Student: The target is a DUF1425 domain-containing protein from Gammaproteobacteria: MKRLITMVMLGLLLAGCAMQPPRSELYDREELKVDREVQFGLVVTELFQERLRQPSGDSLLQVAFAVEGRSDTRFGWKVTWFNASGMEVPGVGRGYREARVLPEQNRFFKATAPHPSVESFQLHLREMR
The starting nanobody, numbered sequentially along its chain, is: QVQLQESGGGLVQAGGSLRLSCAASGTIVRLYSMGWYRQAPGKQREWVAGILSDGETLYADFVKGRFTISRDNAKNTVFLQMNSLKPEDTAVYYCNRVRLSLRDPETPWGKGTQVTVSS

Backbone model:
Amino acid sequence: MKRLITMVMLGLLLAGCAMQPPRSELYDREELKVDREVQFGLVVTELFQERLRQPSGDSLLQVAFAVEGRSDTRFGWKVTWFNASGMEVPGVGRGYREARVLPEQNRFFKATAPHPSVESFQLHLREMR
Amino acid sequence: QVQLQESGGGLVQAGGSLRLSCAASGTIVRLYSMGWYRQAPGKQREWVAGILSDGETLYADFVKGRFTISRDNAKNTVFLQMNSLKPEDTAVYYCNRVRLSLRDPETPWGKGTQVTVSS
Repeated sequence: MKRLITMVMLGLLLAGCAMQPPRSELYDREELKVDREVQFGLVVTELFQERLRQPSGDSLLQVAFAVEGRSDTRFGWKVTWFNASGMEVPGVGRGYREARVLPEQNRFFKATAPHPSVESFQLHLREMR
Repeated sequence: QVQLQESGGGLVQAGGSLRLSCAASGTIVRLYSMGWYRQAPGKQREWVAGILSDGETLYADFVKGRFTISRDNAKNTVFLQMNSLKPEDTAVYYCNRVRLSLRDPETPWGKGTQVTVSS
């Protein structure tokens, strides 16, 4: 009885999934790149941005994201910042930041742009050895 | 809702082989990245092997060529061929789908299939 009901529900979901195109990337967002090895160990559950007003009247772009662990996973993450012309705006001279997430653990991360001229970003999650 | 059923586990002597199966419903395995994971008693779940939608395969370092992930699109099933098994491979094995979009439904973990390797 339970298995039959479950199979019927899963059959309906198959029809929905069959309509979606194959993907070479893990996530829909253009700003997000998750290396193939990392995608098996975690899922990015949130990715949002906002501008933080400064006393000067300027604003700085802030990016935040959340991950949920699927396995015990070590990864590196990095935000690259771009101005209106699409040129990189250098940050505080750091490469990837190291992190770990455990199965079922939720973790949040945040980065603030180094300069008001930043208008967009790229978030990259990569495998750490 | 996506459902994944693992099977093919059992008791095997060290050096032996097993073939695990992951029968899927509610999803089409060729359209998604699919993975095998394992959890030994007292340890965290760890990733074992993955197959991408384009057919590329990836393996955790501890596999060292002993395991092969594959899929049969006609049967909507993913397999894990496990050779040269060691007692350290003793664990419950799970398959799961990688989410390709933040909008994809969550895929609950199945009950898994027990693999026990005796020395």

Tutor: All the structures and effects here come from computer predictions, assessed at the binding interface, and none is measured.

Student: Take L to Q at position 100, in CDR3, where the leucine rests against target L26. Would switching to this mutant improve predicted binding?

Tutor: No, it's a lateral change. The glutamine only grazes target Y27, and binder S101 loses its hydrogen bond to target D28. Neither original contact seems essential.

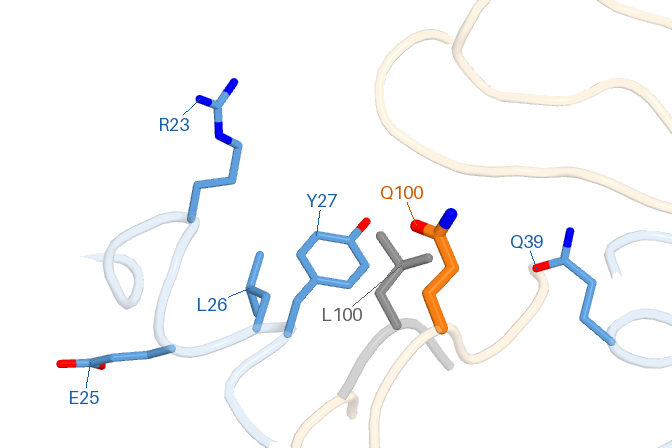
L to Q at position 100 near target L26 and Y27, with the old side chain gray, the new one orange and target residues blue. Each close-up shows one of several predicted models, with close polar atoms joined by dashes; a bond that most other predictions lack is treated as absent in the text.

Student: In CDR2, L58 lies against target R36 and E37. Would I regret ordering L to F at position 58?

Tutor: Not really; predicted binding is about unchanged. The ring adds a contact with target F40, but the pose shifts, and binder S33, R99 and S101 lose contacts. The gain and losses may cancel.

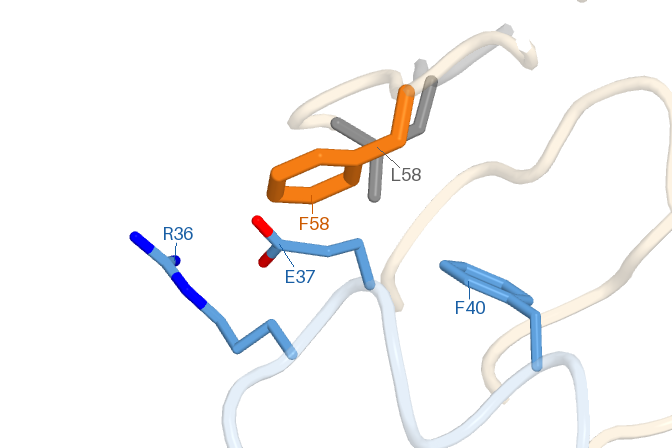
L to F at position 58, with target R36, E37 and F40.

Student: Is G to N at position 50, with L to F at position 100, an upgrade? G50, in CDR2, skims target F40, while L100 meets target L26.

Tutor: No, it's a large predicted downgrade, with no reliable placement of the binder. Asparagine might crowd F40, or phenylalanine might fit poorly in CDR3, but the two can't be separated.

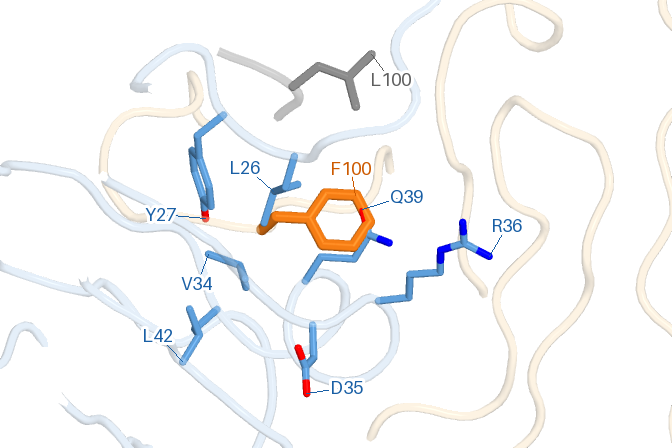
L to F at position 100, overlaid on the earlier pose near target L26, Y27 and Q39.

Student: Does G to R at position 35, with S to Y at position 101, impair binding? G35, in CDR1, just brushes target F40, and S101 hydrogen-bonds to target D28.

Tutor: Yes, predicted binding is badly impaired, and no convincing complex forms. Both mutations add considerable bulk. A long, charged arginine beside F40 is a plausible problem, though the tyrosine could also be responsible.

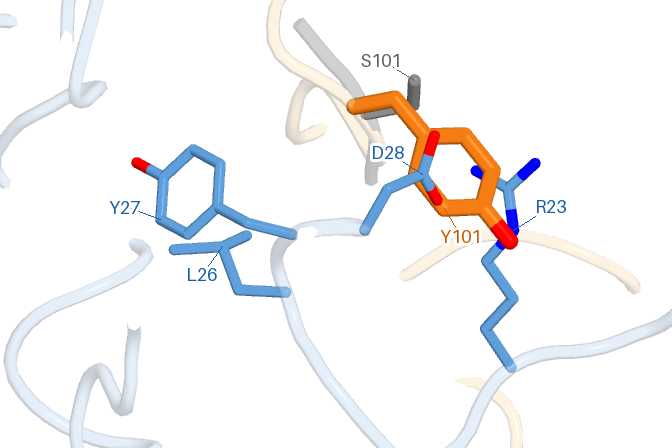
S to Y at position 101, overlaid on the earlier pose near target L26, Y27 and D28.

Student: V98, in CDR3, sits against target Q39 and F40. Does V to D at position 98 make a better binder?

Tutor: No, a worse one, by prediction. Aspartate keeps the F40 contact and forms a salt bridge with target R70, but loses Q39. The pose shifts, bringing binder Q44 against target L102, while binder R99 leaves target V43 and S101 loses its hydrogen bond. Placing a charge against an aromatic ring probably costs more than the salt bridge repays.

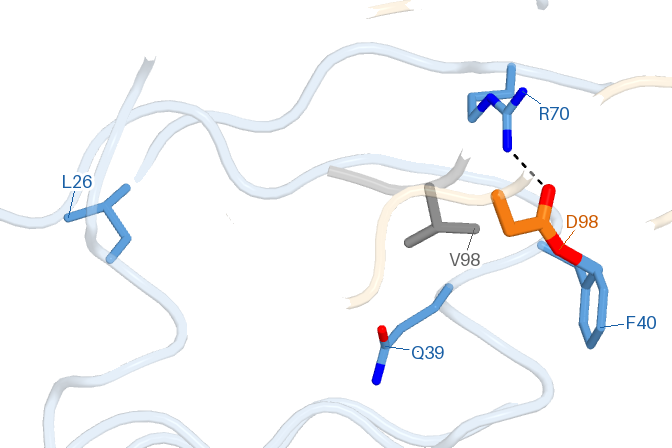
V to D at position 98, with target Q39, F40 and R70.

Student: Is V to F at position 98, with D to S at position 104, a gain or a loss? Besides valine's Q39 and F40 contacts, there is only a faint touch between binder D104 and target R23.

Tutor: Seemingly a heavy loss: the prediction finds no dependable pose. Position 98 may need a side chain that is compact as well as nonpolar, but losing the aspartate could matter too.

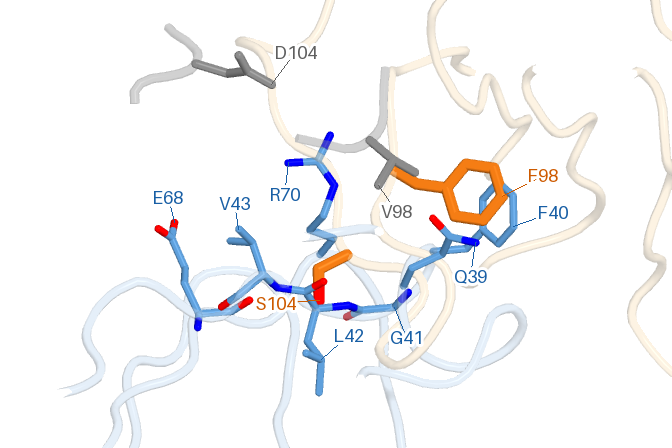
V to F at position 98 and D to S at position 104, overlaid on the earlier pose near target Q39, F40 and R70.

Student: Would S to D at position 33, with L to V at position 58, improve our hit? S33, in CDR1, touches target F40, and L58 touches target R36 and E37.

Tutor: No, the predicted change is lateral. Aspartate stays against F40 and hydrogen-bonds to target Q39, while valine trades R36 and E37 for F40. The pose shifts and the S101 hydrogen bond disappears, so this looks like an even exchange.

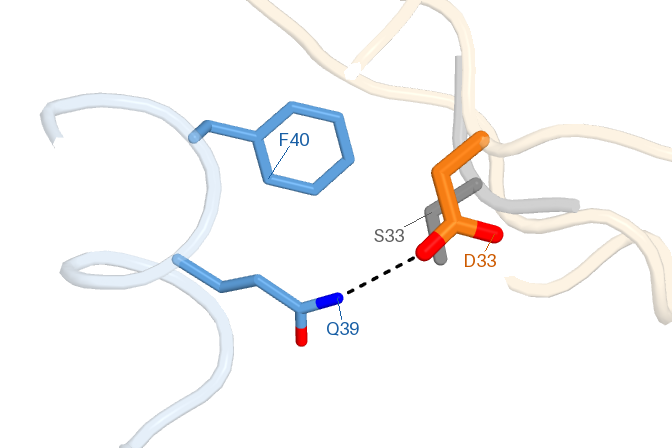
S to D at position 33, with target Q39 and F40.

Student: Would I regret L to K at position 31, with L to F at position 102? Binder L31, in CDR1, contacts target P22, and binder L102, in CDR3, contacts target V44 and T45.

Tutor: No, predicted binding improves, and this becomes the best design so far. The pose shifts, again without the S101 hydrogen bond. Lysine has no lasting target contact, and phenylalanine settles against target L26. A larger nonpolar surface there might help, but neither mutation can claim the credit alone.

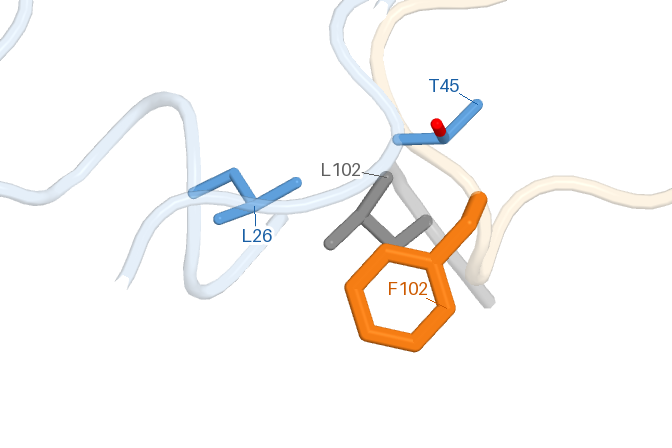
L to F at position 102, with target L26 and T45.

Student: Is L to G at position 52, with D to V at position 104, an upgrade over that design? L52, in CDR2, leans on target R36 and F40, while binder D104 has no consistent partner.

Tutor: No, a steep downgrade is predicted. The pose shifts, and neither new residue holds a target contact. Glycine probably leaves a gap beside F40, although valine could also disturb CDR3.

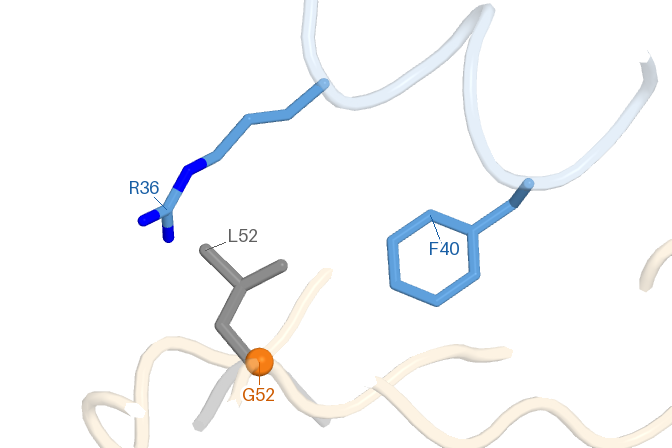
L to G at position 52, with target R36 and F40.

Student: Does K to H at position 31, with N to Y at position 96, impair binding? K31 has no steady partner, and N96, in CDR3, lightly touches target R70.

Tutor: Yes, severely, in the prediction. Histidine finds no steady partner either, while tyrosine presses against R70. Binder S33 and L58 gain contacts, but binder R97 loses its backbone hydrogen bond to R70, and binder Q44 leaves target D72. The tyrosine may be wedging that region apart, though its effect isn't isolated.

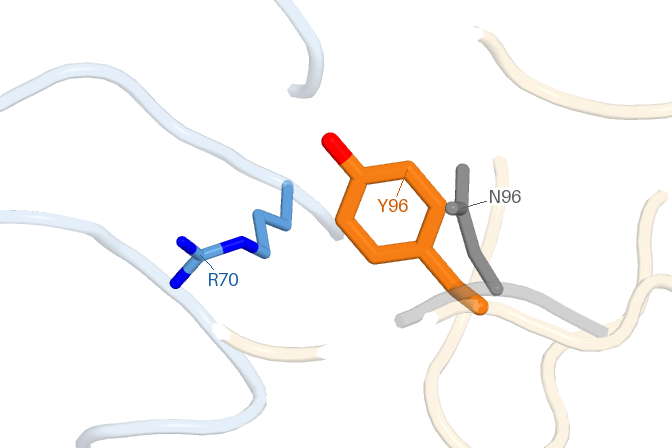
N to Y at position 96, with target R70.

Student: S101 now only skims target L26, Y27, V43 and V44. Does S to P at position 101 make a better binder?

Tutor: Yes, it's predicted to, and it joins K31 and F102 in the best design so far. Proline nestles against target Y27, L32 and V44. Binder F102 gains target R29 and L32, and binder R99 gains target R70. The nonpolar ring suits this greasy patch, and its restricted backbone probably helps position the neighbouring residues.

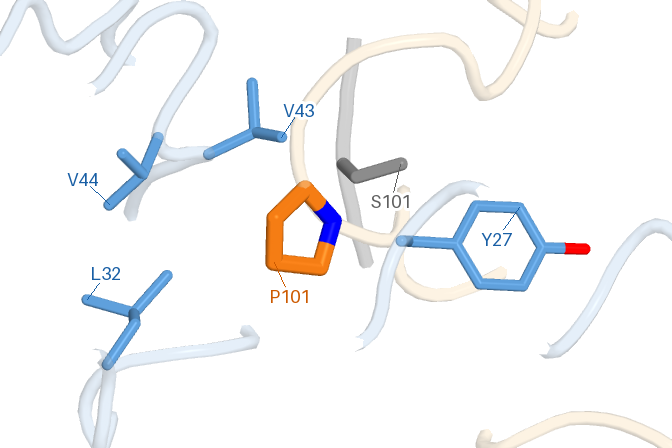
S to P at position 101, with target Y27, L32, V43 and V44.

Student: Is R to L at position 103, with E to T at position 106, a gain or a loss? In CDR3, R103 touches target L26, and E106 sits near the like charges of target E68 and E104.

Tutor: Seemingly neither; the prediction is a wash. Leucine keeps the L26 contact, and threonine has no regular partner. Removing the like charge brings no net benefit in this pair, so the repulsion may be mild.

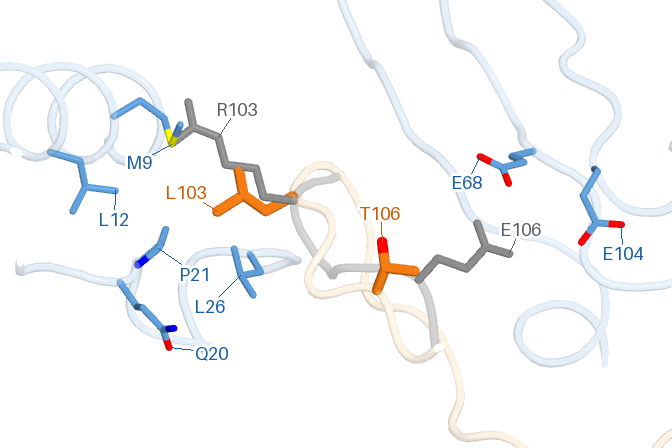
R to L at position 103 and E to T at position 106, with target L26, E68 and E104.

Student: Would Y to R at position 32, with R to K at position 99, improve our hit? Binder Y32, in CDR1, has no stable target contact. R99 lies against target V43 and R70 and forms a salt bridge with target E68.

Tutor: No, it's a major predicted setback, with no trustworthy pose. Lysine keeps the charge but lacks arginine's broad, flat tip, which may matter here. Alternatively, the tyrosine may support the binder's own loops.

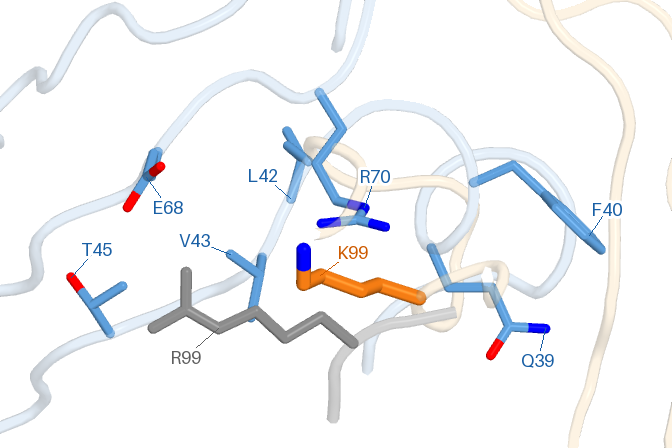
R to K at position 99, overlaid on the earlier pose near target V43, E68 and R70.

Student: Would I regret S to L at position 33, where the serine meets target F40?

Tutor: Probably; predicted binding gets worse. Leucine touches both Q39 and F40 on the target, but binder R99 loses target V43 and R70, and P101 loses target L32. Since the smaller aspartate was tolerated in an earlier pair, leucine's bulk may be nudging CDR3 out of place.

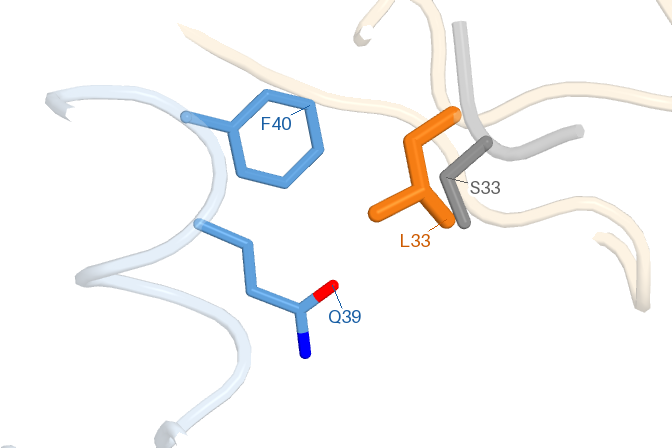
S to L at position 33, with target Q39 and F40.

Student: Is L to V at position 52 an upgrade over the best design so far? That leucine contacts target R36 and F40.

Tutor: No, it's predicted to be a sideways move, so leucine stays. Valine keeps both contacts, and binder D54 gains a salt bridge with R36. A shorter nonpolar side chain apparently covers this spot adequately, which glycine could not do.

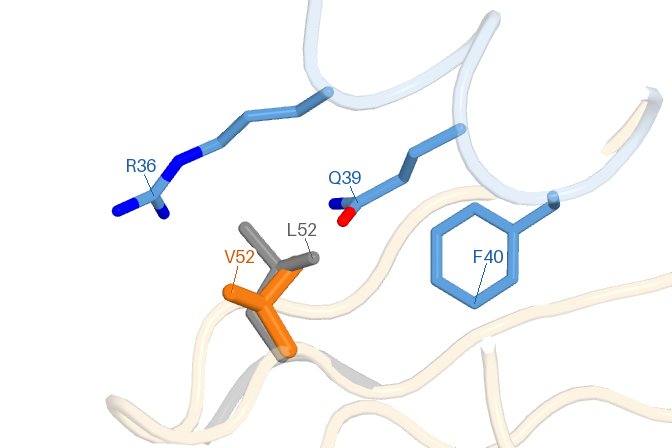
L to V at position 52, with target R36, Q39 and F40.

Student: Does P to R at position 101 impair binding? The proline contacts target Y27, L32 and V44.

Tutor: Yes, predicted binding is impaired. Arginine leaves that patch for target D28. Binder W109 gains a hydrogen bond to target E104, but binder R99 loses its E68 salt bridge and R70 contact, and binder Q44 loses target D72. A flexible, charged residue seems unable to seat the loop as proline does.

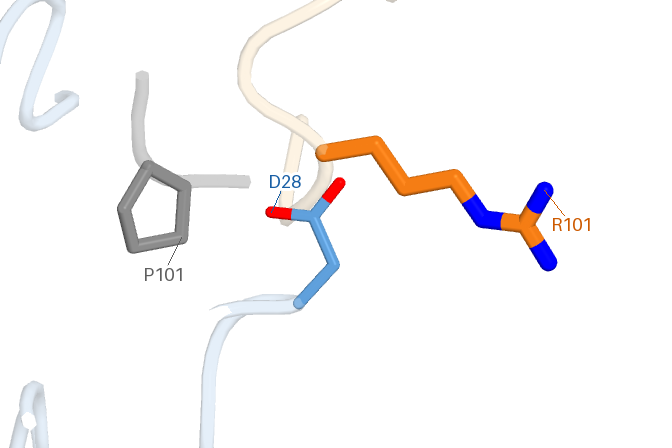
P to R at position 101, with target D28.

Student: Does L to I at position 58, where leucine touches target R36 and E37, make a better binder?

Tutor: No, it's predicted to be much the same. Isoleucine keeps both contacts and adds target F40, while P101 loses target V44. This position seems to accept nonpolar side chains of various shapes.

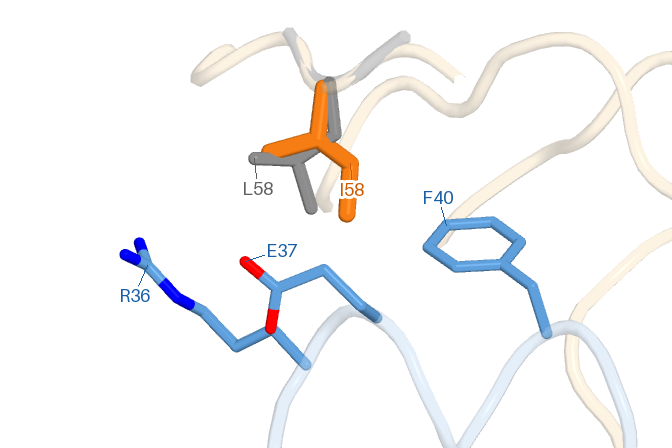
L to I at position 58, with target R36, E37 and F40.

Student: Which design comes out best overall?

Tutor: The one with L to K at position 31, S to P at position 101 and L to F at position 102. It is predicted to bind far better than the starting design, with a confidently modelled interface: QVQLQESGGGLVQAGGSLRLSCAASGTIVRKYSMGWYRQAPGKQREWVAGILSDGETLYADFVKGRFTISRDNAKNTVFLQMNSLKPEDTAVYYCNRVRLPFRDPETPWGKGTQVTVSS

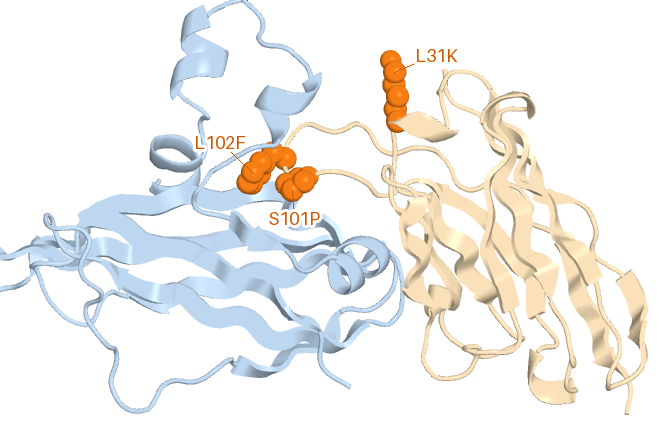
The final complex, with the target pale blue, the binder pale orange and side chains that differ from the start as orange spheres.

Student: What does this target want from a binder?

Tutor: The predictions favor a snug surround for target F40, supplied by binder S33, Y37, W47, L52 and V98. That suggests a small residue at 33, a compact nonpolar one at 98 and a medium nonpolar one at 52, with more freedom at 58.

In CDR3, they favor proline at 101 against target Y27, L32 and V44. Beside it, F102 ends up against target R29, L32 and V44 through L47, with backbone hydrogen bonding to V44.

The preferred design also keeps its polar anchors. Binder R45 and R97 hydrogen-bond to target R70, and salt bridges join binder R45, E56, D61 and R99 to target E104, R36, R129 and E68, respectively.

The predictions disfavor aspartate at 98, leucine at 33 and arginine at 101. Enlarging 35, 50, 96 or 98, stripping 52 to glycine, or replacing binder Y32, R99 or D104 also looks risky, though that evidence comes from paired mutations. A new contact offers little predicted benefit when it displaces others nearby.